The binder covers a patch of loops on ureidoglycolate hydrolase that comprises a pair of adjacent leucines, a short acidic stretch, and a glycine-rich segment carrying another leucine. All structures and binding effects described here are inferred by computation, not observed.

Target sequence: MQIEAVNVLESDFSPYGRVYDMKSSQGSTDPATRTIHSEGPGWSDSYTVNPLISSNGSLGFTLGSACPFSSAKMERHLLTEEALFCAADPIVLAVAAPTEEDYPSAENIRAFVIEPGTVVVLNKGTWHDACHGVERAAHYYWMATCGLGASPWVEVKGGPVLVTAPEPANG

Starting nanobody sequence: QVQLQESGGGLVQPGGSLRLSCAASGDISNIIAVGWYRQSPGKQRELVATILNNGDSEHVYSVKGRFTISRENAKNAWYLQMNSLKPEDTGVYYCHAGDFFGGESWGQGTQVTVSS

Folding the sequences together gives this model.
Amino acid sequence: MQIEAVNVLESDFSPYGRVYDMKSSQGSTDPATRTIHSEGPGWSDSYTVNPLISSNGSLGFTLGSACPFSSAKMERHLLTEEALFCAADPIVLAVAAPTEEDYPSAENIRAFVIEPGTVVVLNKGTWHDACHGVERAAHYYWMATCGLGASPWVEVKGGPVLVTAPEPANG
Amino acid sequence: QVQLQESGGGLVQPGGSLRLSCAASGDISNIIAVGWYRQSPGKQRELVATILNNGDSEHVYSVKGRFTISRENAKNAWYLQMNSLKPEDTGVYYCHAGDFFGGESWGQGTQVTVSS
Repeated sequence: MQIEAVNVLESDFSPYGRVYDMKSSQGSTDPATRTIHSEGPGWSDSYTVNPLISSNGSLGFTLGSACPFSSAKMERHLLTEEALFCAADPIVLAVAAPTEEDYPSAENIRAFVIEPGTVVVLNKGTWHDACHGVERAAHYYWMATCGLGASPWVEVKGGPVLVTAPEPANG
Repeated sequence: QVQLQESGGGLVQPGGSLRLSCAASGDISNIIAVGWYRQSPGKQRELVATILNNGDSEHVYSVKGRFTISRENAKNAWYLQMNSLKPEDTGVYYCHAGDFFGGESWGQGTQVTVSS
């Protein structure tokens, strides 16, 4: 099975979590993803109204290989959200919504492009793979509550799923 | 640093109940989460349920409604109440504790066998 990632800002991400467009001065129409903007001489900023993580958050830094990639196993965190954002280059995140099963299914996997300035927050229990770079290997940050115990990587039923990045607009 | 000891396993018929206990000793003040894991022969150890020090808990779908993780306030003991047991629940059950500084501790395991 093969899927192509779509831009997270142009998609309905709500089954998996929340999306913040940190570059937009208008923010989203959803109060749950609202940001507050301010500025002064030589700077401007935005911060999220709601906390990203419901408990203590550790910051992680991961290097993912380039797309395409094969998603054969996924993990989930039952008791913590996970915020994700790229360091410099865009990344692809493969996810599956929780079901009444203790494994992810290939038919439920979706993939999203996260560009610089976009922050994704996965709901507790959302199945996910490591992120991968759109055009090249890419670093990304994540934030979650760590130390809650090992979260086993679970085989994708009916997988693996080949995940591809979208074609460049200029070809 | 943290010592964990499980008890309460045994042989039970399908539909029966068991209560597993996990007693912690040592430097327990920094425990932030306790979980129960199980391992069937030939399979990897899998999460069953987990509970945070603030009382929030979750269970994997296959045991929801049948198993309940809990802790006794003011004590260093955690429990897994297992009801409506099925043969597929057979395995060695392990208690796991995670602490604020990233330390992890495992108990020795207790055998649960569900068989007619």

Numbering is sequential along each chain and follows no antibody scheme. Initially, the binder's CDR2 rests on target Leu78, Leu79 and Leu148, while CDR1, His96 and Tyr37 meet target Gly147 to Ala150. Framework residues Val60 to Ser62 engage target Glu100 to Asp102. Each mutant derives from the incumbent, the best binder design so far.

The first mutant has phenylalanine in place of Ile32, threonine in place of Ser57 and tryptophan in place of Phe100. Ile32 lies against target Gly147, while the other two graze target Leu79 and Asn56, respectively. Predicted affinity is greatly diminished versus the incumbent. No reliable pose emerges, so contacts cannot identify the cause.

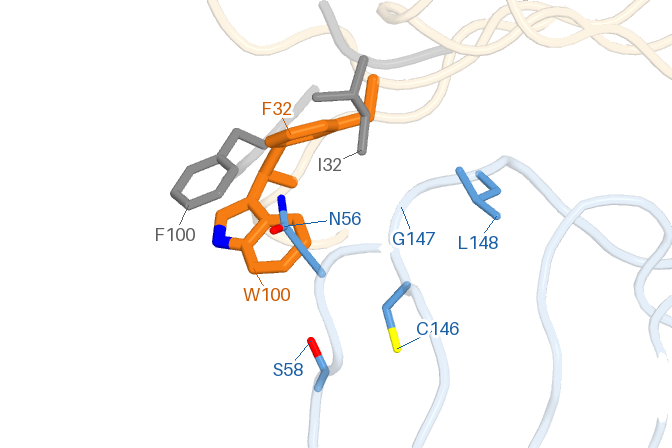
Phenylalanine at 32 and tryptophan at 100 near target Asn56 and Gly147, with old side chains gray, new ones orange and target residues blue. In every panel, a dashed line is a polar contact in that particular model; the text goes by what most predictions agree on, which may be fewer bonds.

The next has tryptophan in place of Thr50, which contacts target Leu79, and tyrosine in place of Gly98, which skims target Gly147. This variant's computed affinity is far lower than the incumbent's. Its placement is uncertain, and two added aromatic side chains may crowd the interface.

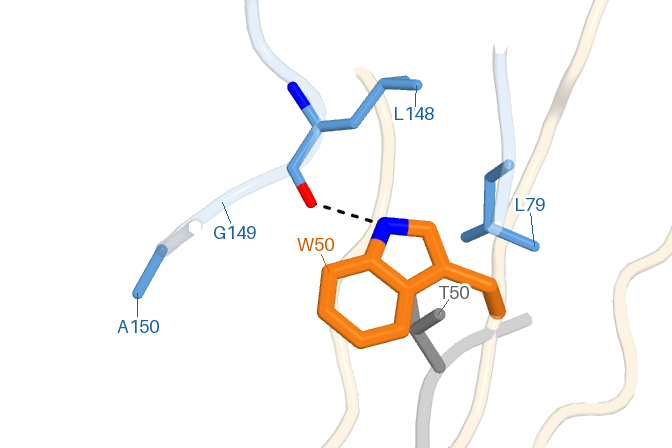
Tryptophan at 50 near target Leu79 and Leu148.

Valine in place of Ile51, methionine in place of Glu58 and isoleucine in place of Phe100 come together. Glu58 rests on target Leu78 and Leu79, whereas Ile51 only brushes target Leu79, and Phe100 target Asn56. With these mutations, predicted binding suffers severely. No dependable pose remains to separate their effects.

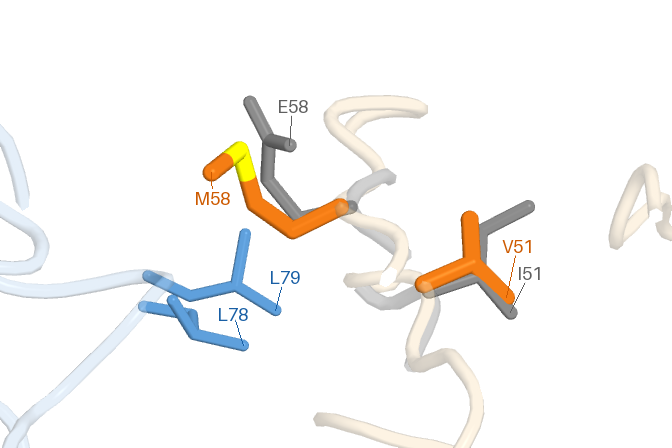
Methionine at 58 and valine at 51 with target Leu78 and Leu79.

Leucine in place of Thr50 alters a single contact with target Leu79. Predicted affinity is improved, and this mutant becomes the incumbent. Leu50 reaches both target Leu79 and Leu148, suggesting that a longer, nonpolar side chain suits these leucines better than short, polar threonine.

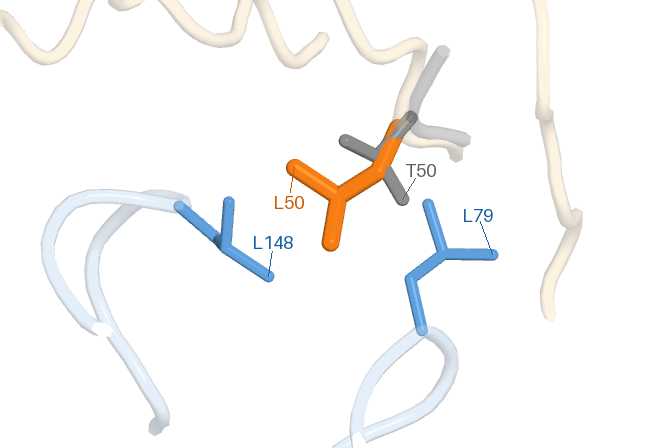
Leucine at 50 with target Leu79 and Leu148.

Tyrosines in place of Ile32 and Ala33 accompany threonine in place of Asp99. Ile32 meets target Gly147, which Asp99 grazes, and Ala33 sits against target Leu148. The variant's modelled affinity is much lower than the incumbent's. It has no convincing pose, possibly because the rings lack room beside this target loop.

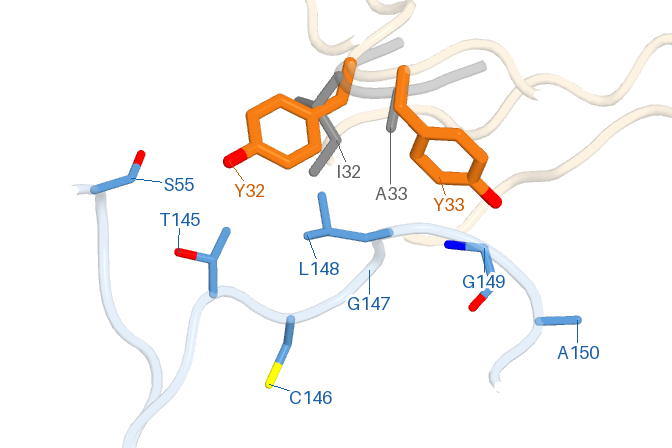
Tyrosines at 32 and 33 near target Gly147 and Leu148.

Another mutant has arginine in place of Leu50, aspartate in place of Leu52 and lysine in place of Ser57. Both leucines contact target Leu79 and Leu148, and the serine skims Leu79. Here, expected binding suffers heavily. The pose is unresolved, but charges are plausibly poor partners for a hydrophobic patch.

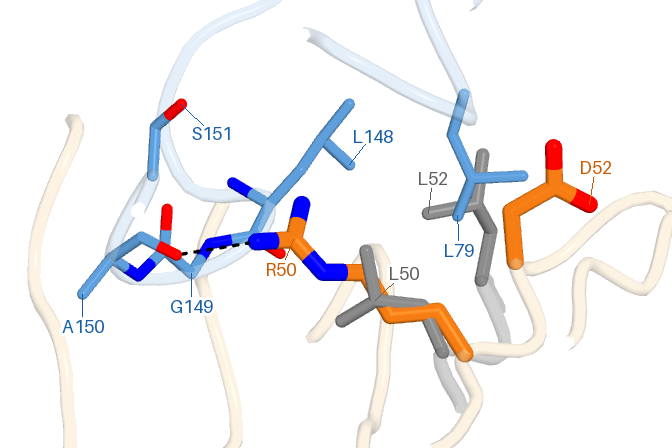
Arginine at 50 and aspartate at 52 near target Leu79 and Leu148.

Serine in place of Ile32, leucine in place of Glu58 and threonine in place of His96 alter contacts with target Gly147, the Leu78–Leu79 pair and Gly149, respectively. Computed affinity is sharply diminished versus the incumbent. With no trustworthy pose, the loss cannot be assigned to any one site.

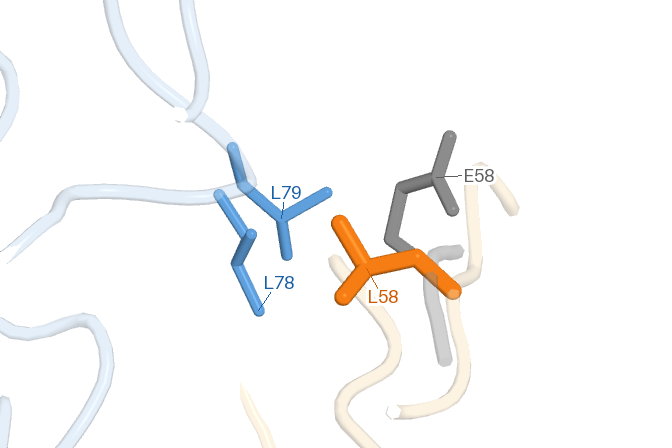
Leucine at 58 beside target Leu78 and Leu79.

Tyrosine in place of Phe100 adds a hydroxyl to a CDR3 residue that has no persistent target contact in the incumbent. This variant's predicted affinity is similar, and the mutation is not kept. Tyr100 also lacks a steady partner, which probably explains the indifference.

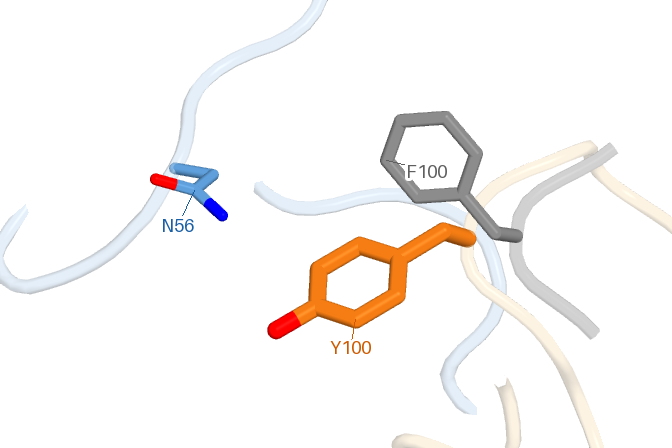
Tyrosine at 100 with target Asn56.

Glutamine in place of Glu104 neutralizes a CDR3 residue that brushes target Ala150. Modelled binding is essentially unaffected, and the incumbent stands. Gln104 only grazes target Gly147 and Gly149, so this peripheral charge seems to matter little.

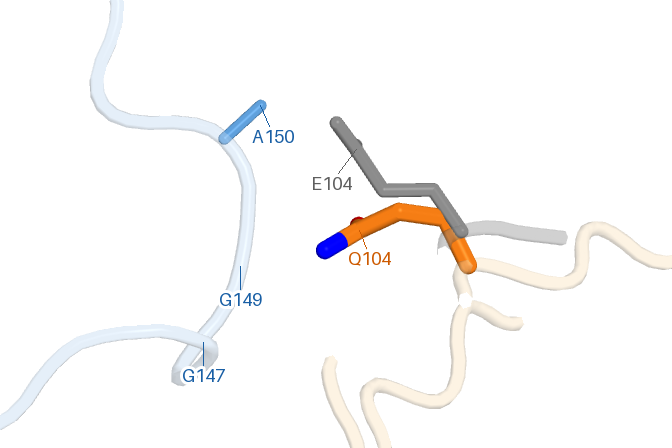
Glutamine at 104 near target Gly147, Gly149 and Ala150.

Tyrosine in place of Asp56 changes a CDR2 residue in marginal contact with target Leu79. Predicted affinity is greatly diminished versus the incumbent, and no reliable pose is found. So slight a contact does not explain the loss, although aspartate might support the shape of CDR2.

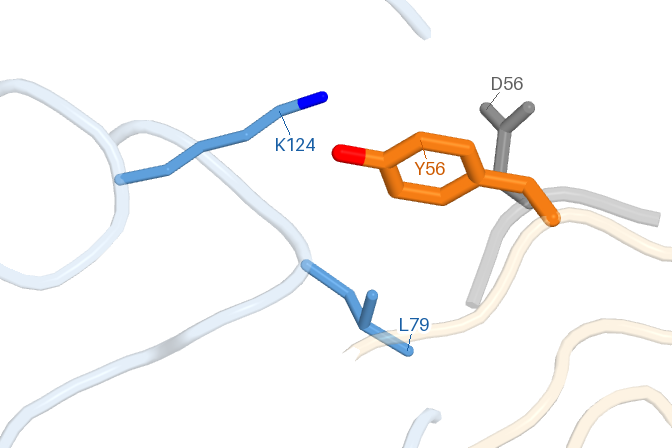
Tyrosine at 56 with target Leu79 and Lys124.

Tyrosine in place of Leu52 changes a side chain lying against target Leu79 and Leu148. This variant's computed affinity is far lower than the incumbent's. Its placement is uncertain, and the rigid ring may be too large to fit beside those leucines.

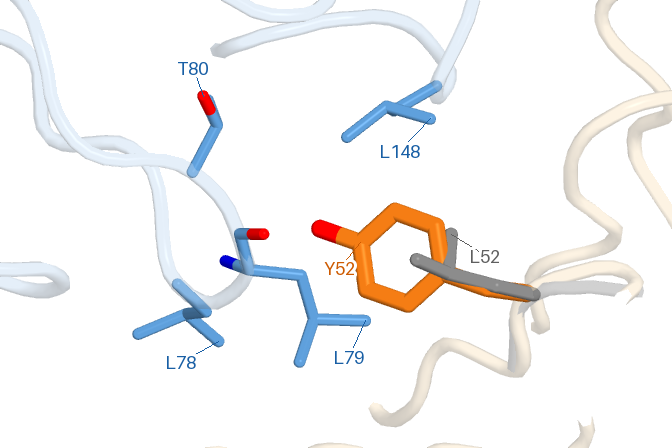
Tyrosine at 52, laid onto the earlier design's pose, near target Leu79 and Leu148.

Next come leucine in place of Ile32, phenylalanine in place of Leu50 and tryptophan in place of Ser57. On the target, Ile32 contacts Gly147, Leu50 spans Leu79 and Leu148, and Ser57 brushes Leu79. For this combination, predicted binding suffers badly. No clear pose emerges, and the added bulk may outweigh any hydrophobic benefit.

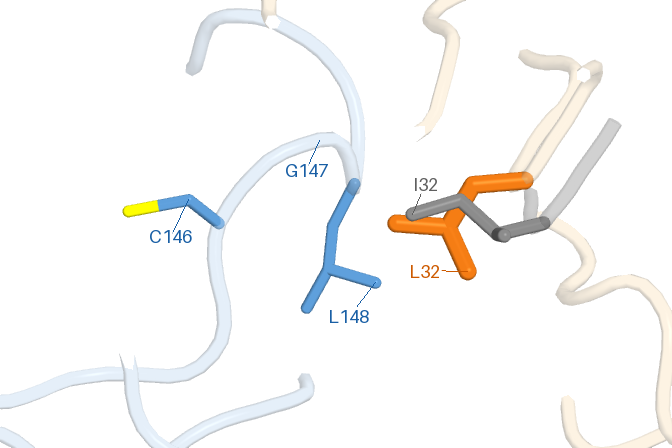
Leucine at 32 beside target Cys146, Gly147 and Leu148.

Threonine in place of Ala33 alters the CDR1 contact with target Leu148. Expected affinity is steeply diminished versus the incumbent, with no dependable pose. Because the mutation stands alone, it suggests that even a modest branched side chain fits poorly here.

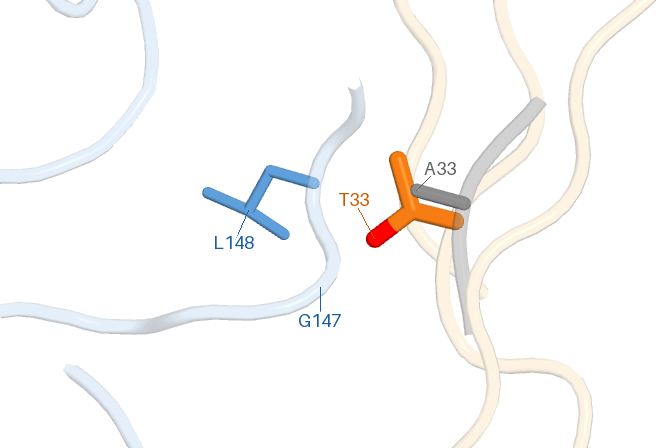
Threonine at 33 beside target Gly147 and Leu148.

Serine in place of Ile32 joins phenylalanine in place of Leu50 and glutamate in place of Asp56. On the target, Ile32 meets Gly147, Leu50 touches Leu79 and Leu148, and Asp56 skims Leu79. The variant's modelled affinity is much lower than the incumbent's, and its pose is unresolved. Ser32 and Phe50 each recur from unfavorable mutants, but neither is tested alone.

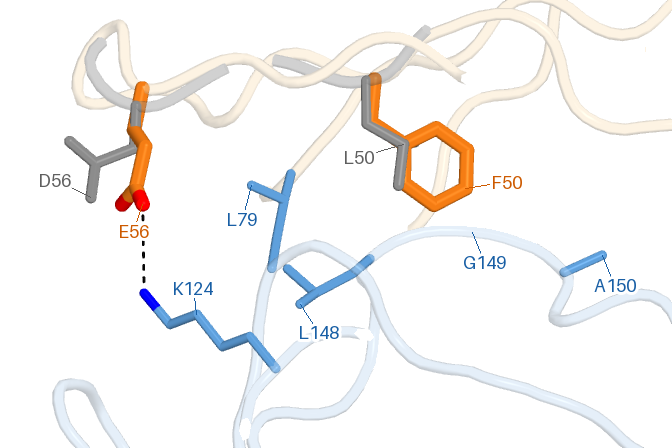
Phenylalanine at 50 and glutamate at 56 near target Leu79, Lys124 and Leu148.

Valine in place of Ile32 and glycine in place of Ala33 shorten the residues resting on target Gly147 and Leu148, respectively. With this pair, predicted binding improves, and both mutations join Leu50 in the incumbent. Val32 contacts both target residues, while Gly33 lightly touches Gly147. A trimmer CDR1 may settle better against the loop, though neither mutation can be credited separately.

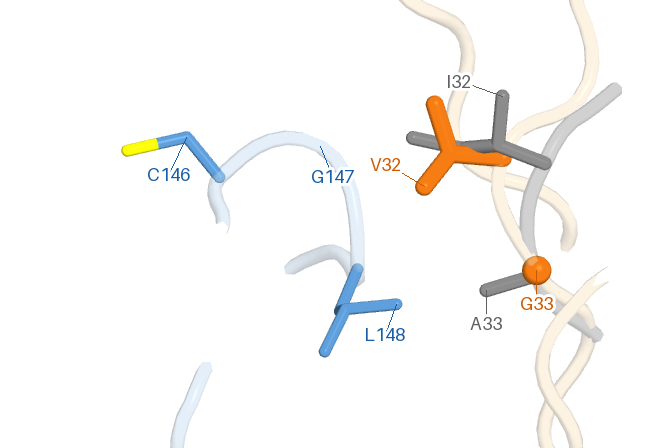
Valine at 32 and glycine at 33 beside target Gly147 and Leu148.

Isoleucines in place of Val32 and Gly33 accompany valine in place of Leu52. On the target, Val32 contacts Gly147 and Leu148, Gly33 grazes Gly147, and Leu52 meets Leu79 and Leu148. Computed affinity is greatly diminished versus the incumbent. There is no convincing pose, but crowding at position 33 would agree with the threonine and tyrosine results there.

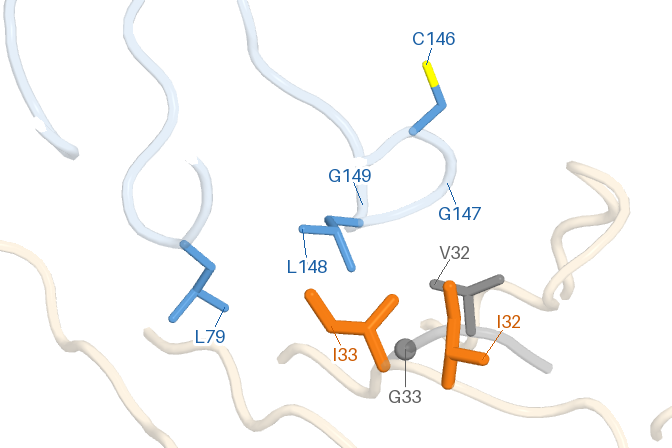
Isoleucines at 32 and 33 near target Gly147 and Leu148.

Another mutant has tryptophan in place of His96, which lies against target Gly149, and serine in place of Glu104, which brushes target Ala150. Its predicted affinity is far lower than the incumbent's. Trp96 contacts target Leu148 as well as Gly149, and Ser104 has no lasting partner. These contacts do not account for the loss.

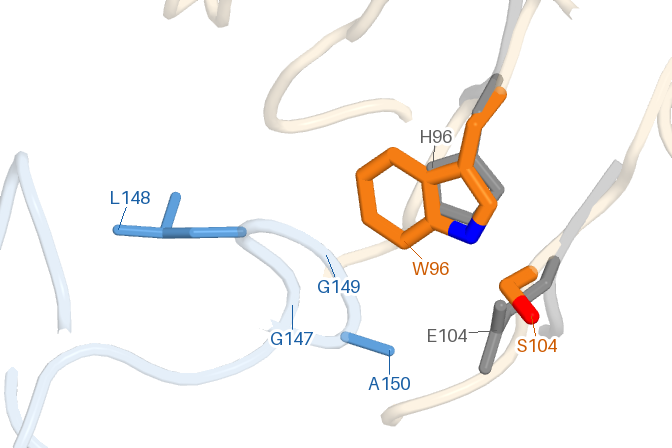
Tryptophan at 96 and serine at 104 with target Leu148, Gly149 and Ala150.

Glycine in place of Leu52 comes with alanine in place of Ser57 and tyrosine in place of Phe100. Leu52 rests on target Leu79 and Leu148, Ser57 skims Leu79, and Phe100 has no steady contact. With these mutations, modelled binding improves over the incumbent, and all three are kept. Gly52 only grazes the same two leucines, Ala57 still skims Leu79, and Tyr100 remains unengaged. Elsewhere, binder Leu47 and Trp106 gain contacts with target Leu78 and Ala150, respectively. Less bulk in CDR2 may let the framework approach, although the individual contributions are not isolated.

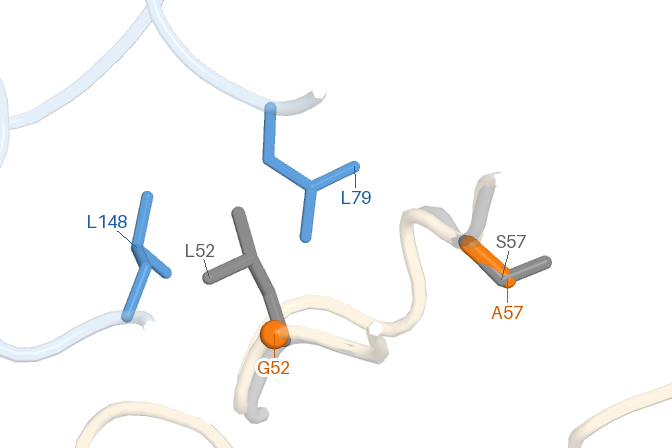
Glycine at 52 and alanine at 57 near target Leu79 and Leu148.

This mutant is the best overall, carrying Val32, Gly33, Leu50, Gly52, Ala57 and Tyr100. Its interface is modelled with confidence, and its predicted binding is far better than that of the starting design.

Final sequence: QVQLQESGGGLVQPGGSLRLSCAASGDISNIVGVGWYRQSPGKQRELVALIGNNGDAEHVYSVKGRFTISRENAKNAWYLQMNSLKPEDTGVYYCHAGDYFGGESWGQGTQVTVSS

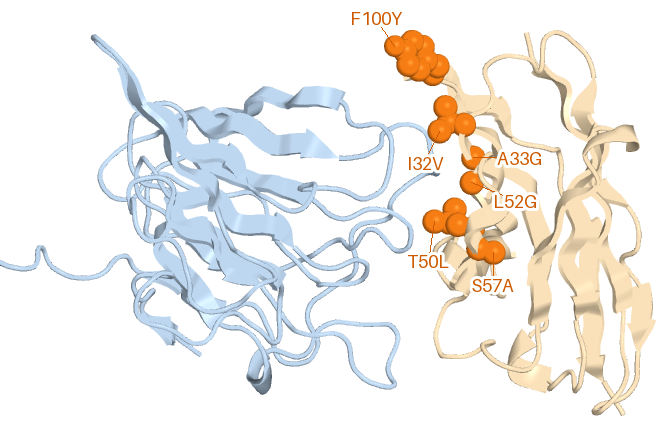
The final complex, with the target pale blue, the binder pale orange and side chains that differ from the start as orange spheres.

The predictions favor a binder that meets the target's leucines with medium-sized side chains. Binder Leu50, the only gain traced to a single mutation, covers target Leu79, while binder Leu47 covers Leu78 and binder Glu58 lies against both. Along the target's glycine-rich loop they favor a compact CDR1, with Val32 against target Gly147 and Leu148, and Gly33 forming a backbone-to-backbone hydrogen bond with Gly147. The rings of binder Tyr37, His96 and Trp106 meet target Ala150, with Tyr37 hydrogen-bonding to its backbone and His96 also touching target Gly149.

At the acidic stretch, the models retain hydroxyl-bearing partners, although no mutant tests them. Binder Tyr61 hydrogen-bonds to target Glu100, while target Asp102 bonds with Ser62 and the Tyr61 backbone and lies against binder Val60.

The predictions disfavor anything tried that is larger than alanine at binder position 33, and tyrosine at 52 or 56. Less certainly, because the evidence comes from combined mutations, they disfavor aromatics at 32 or 50, new charges facing the target's leucines, and replacement of Glu58 or His96. Overall, they favor a close fit to these loops over added bulk.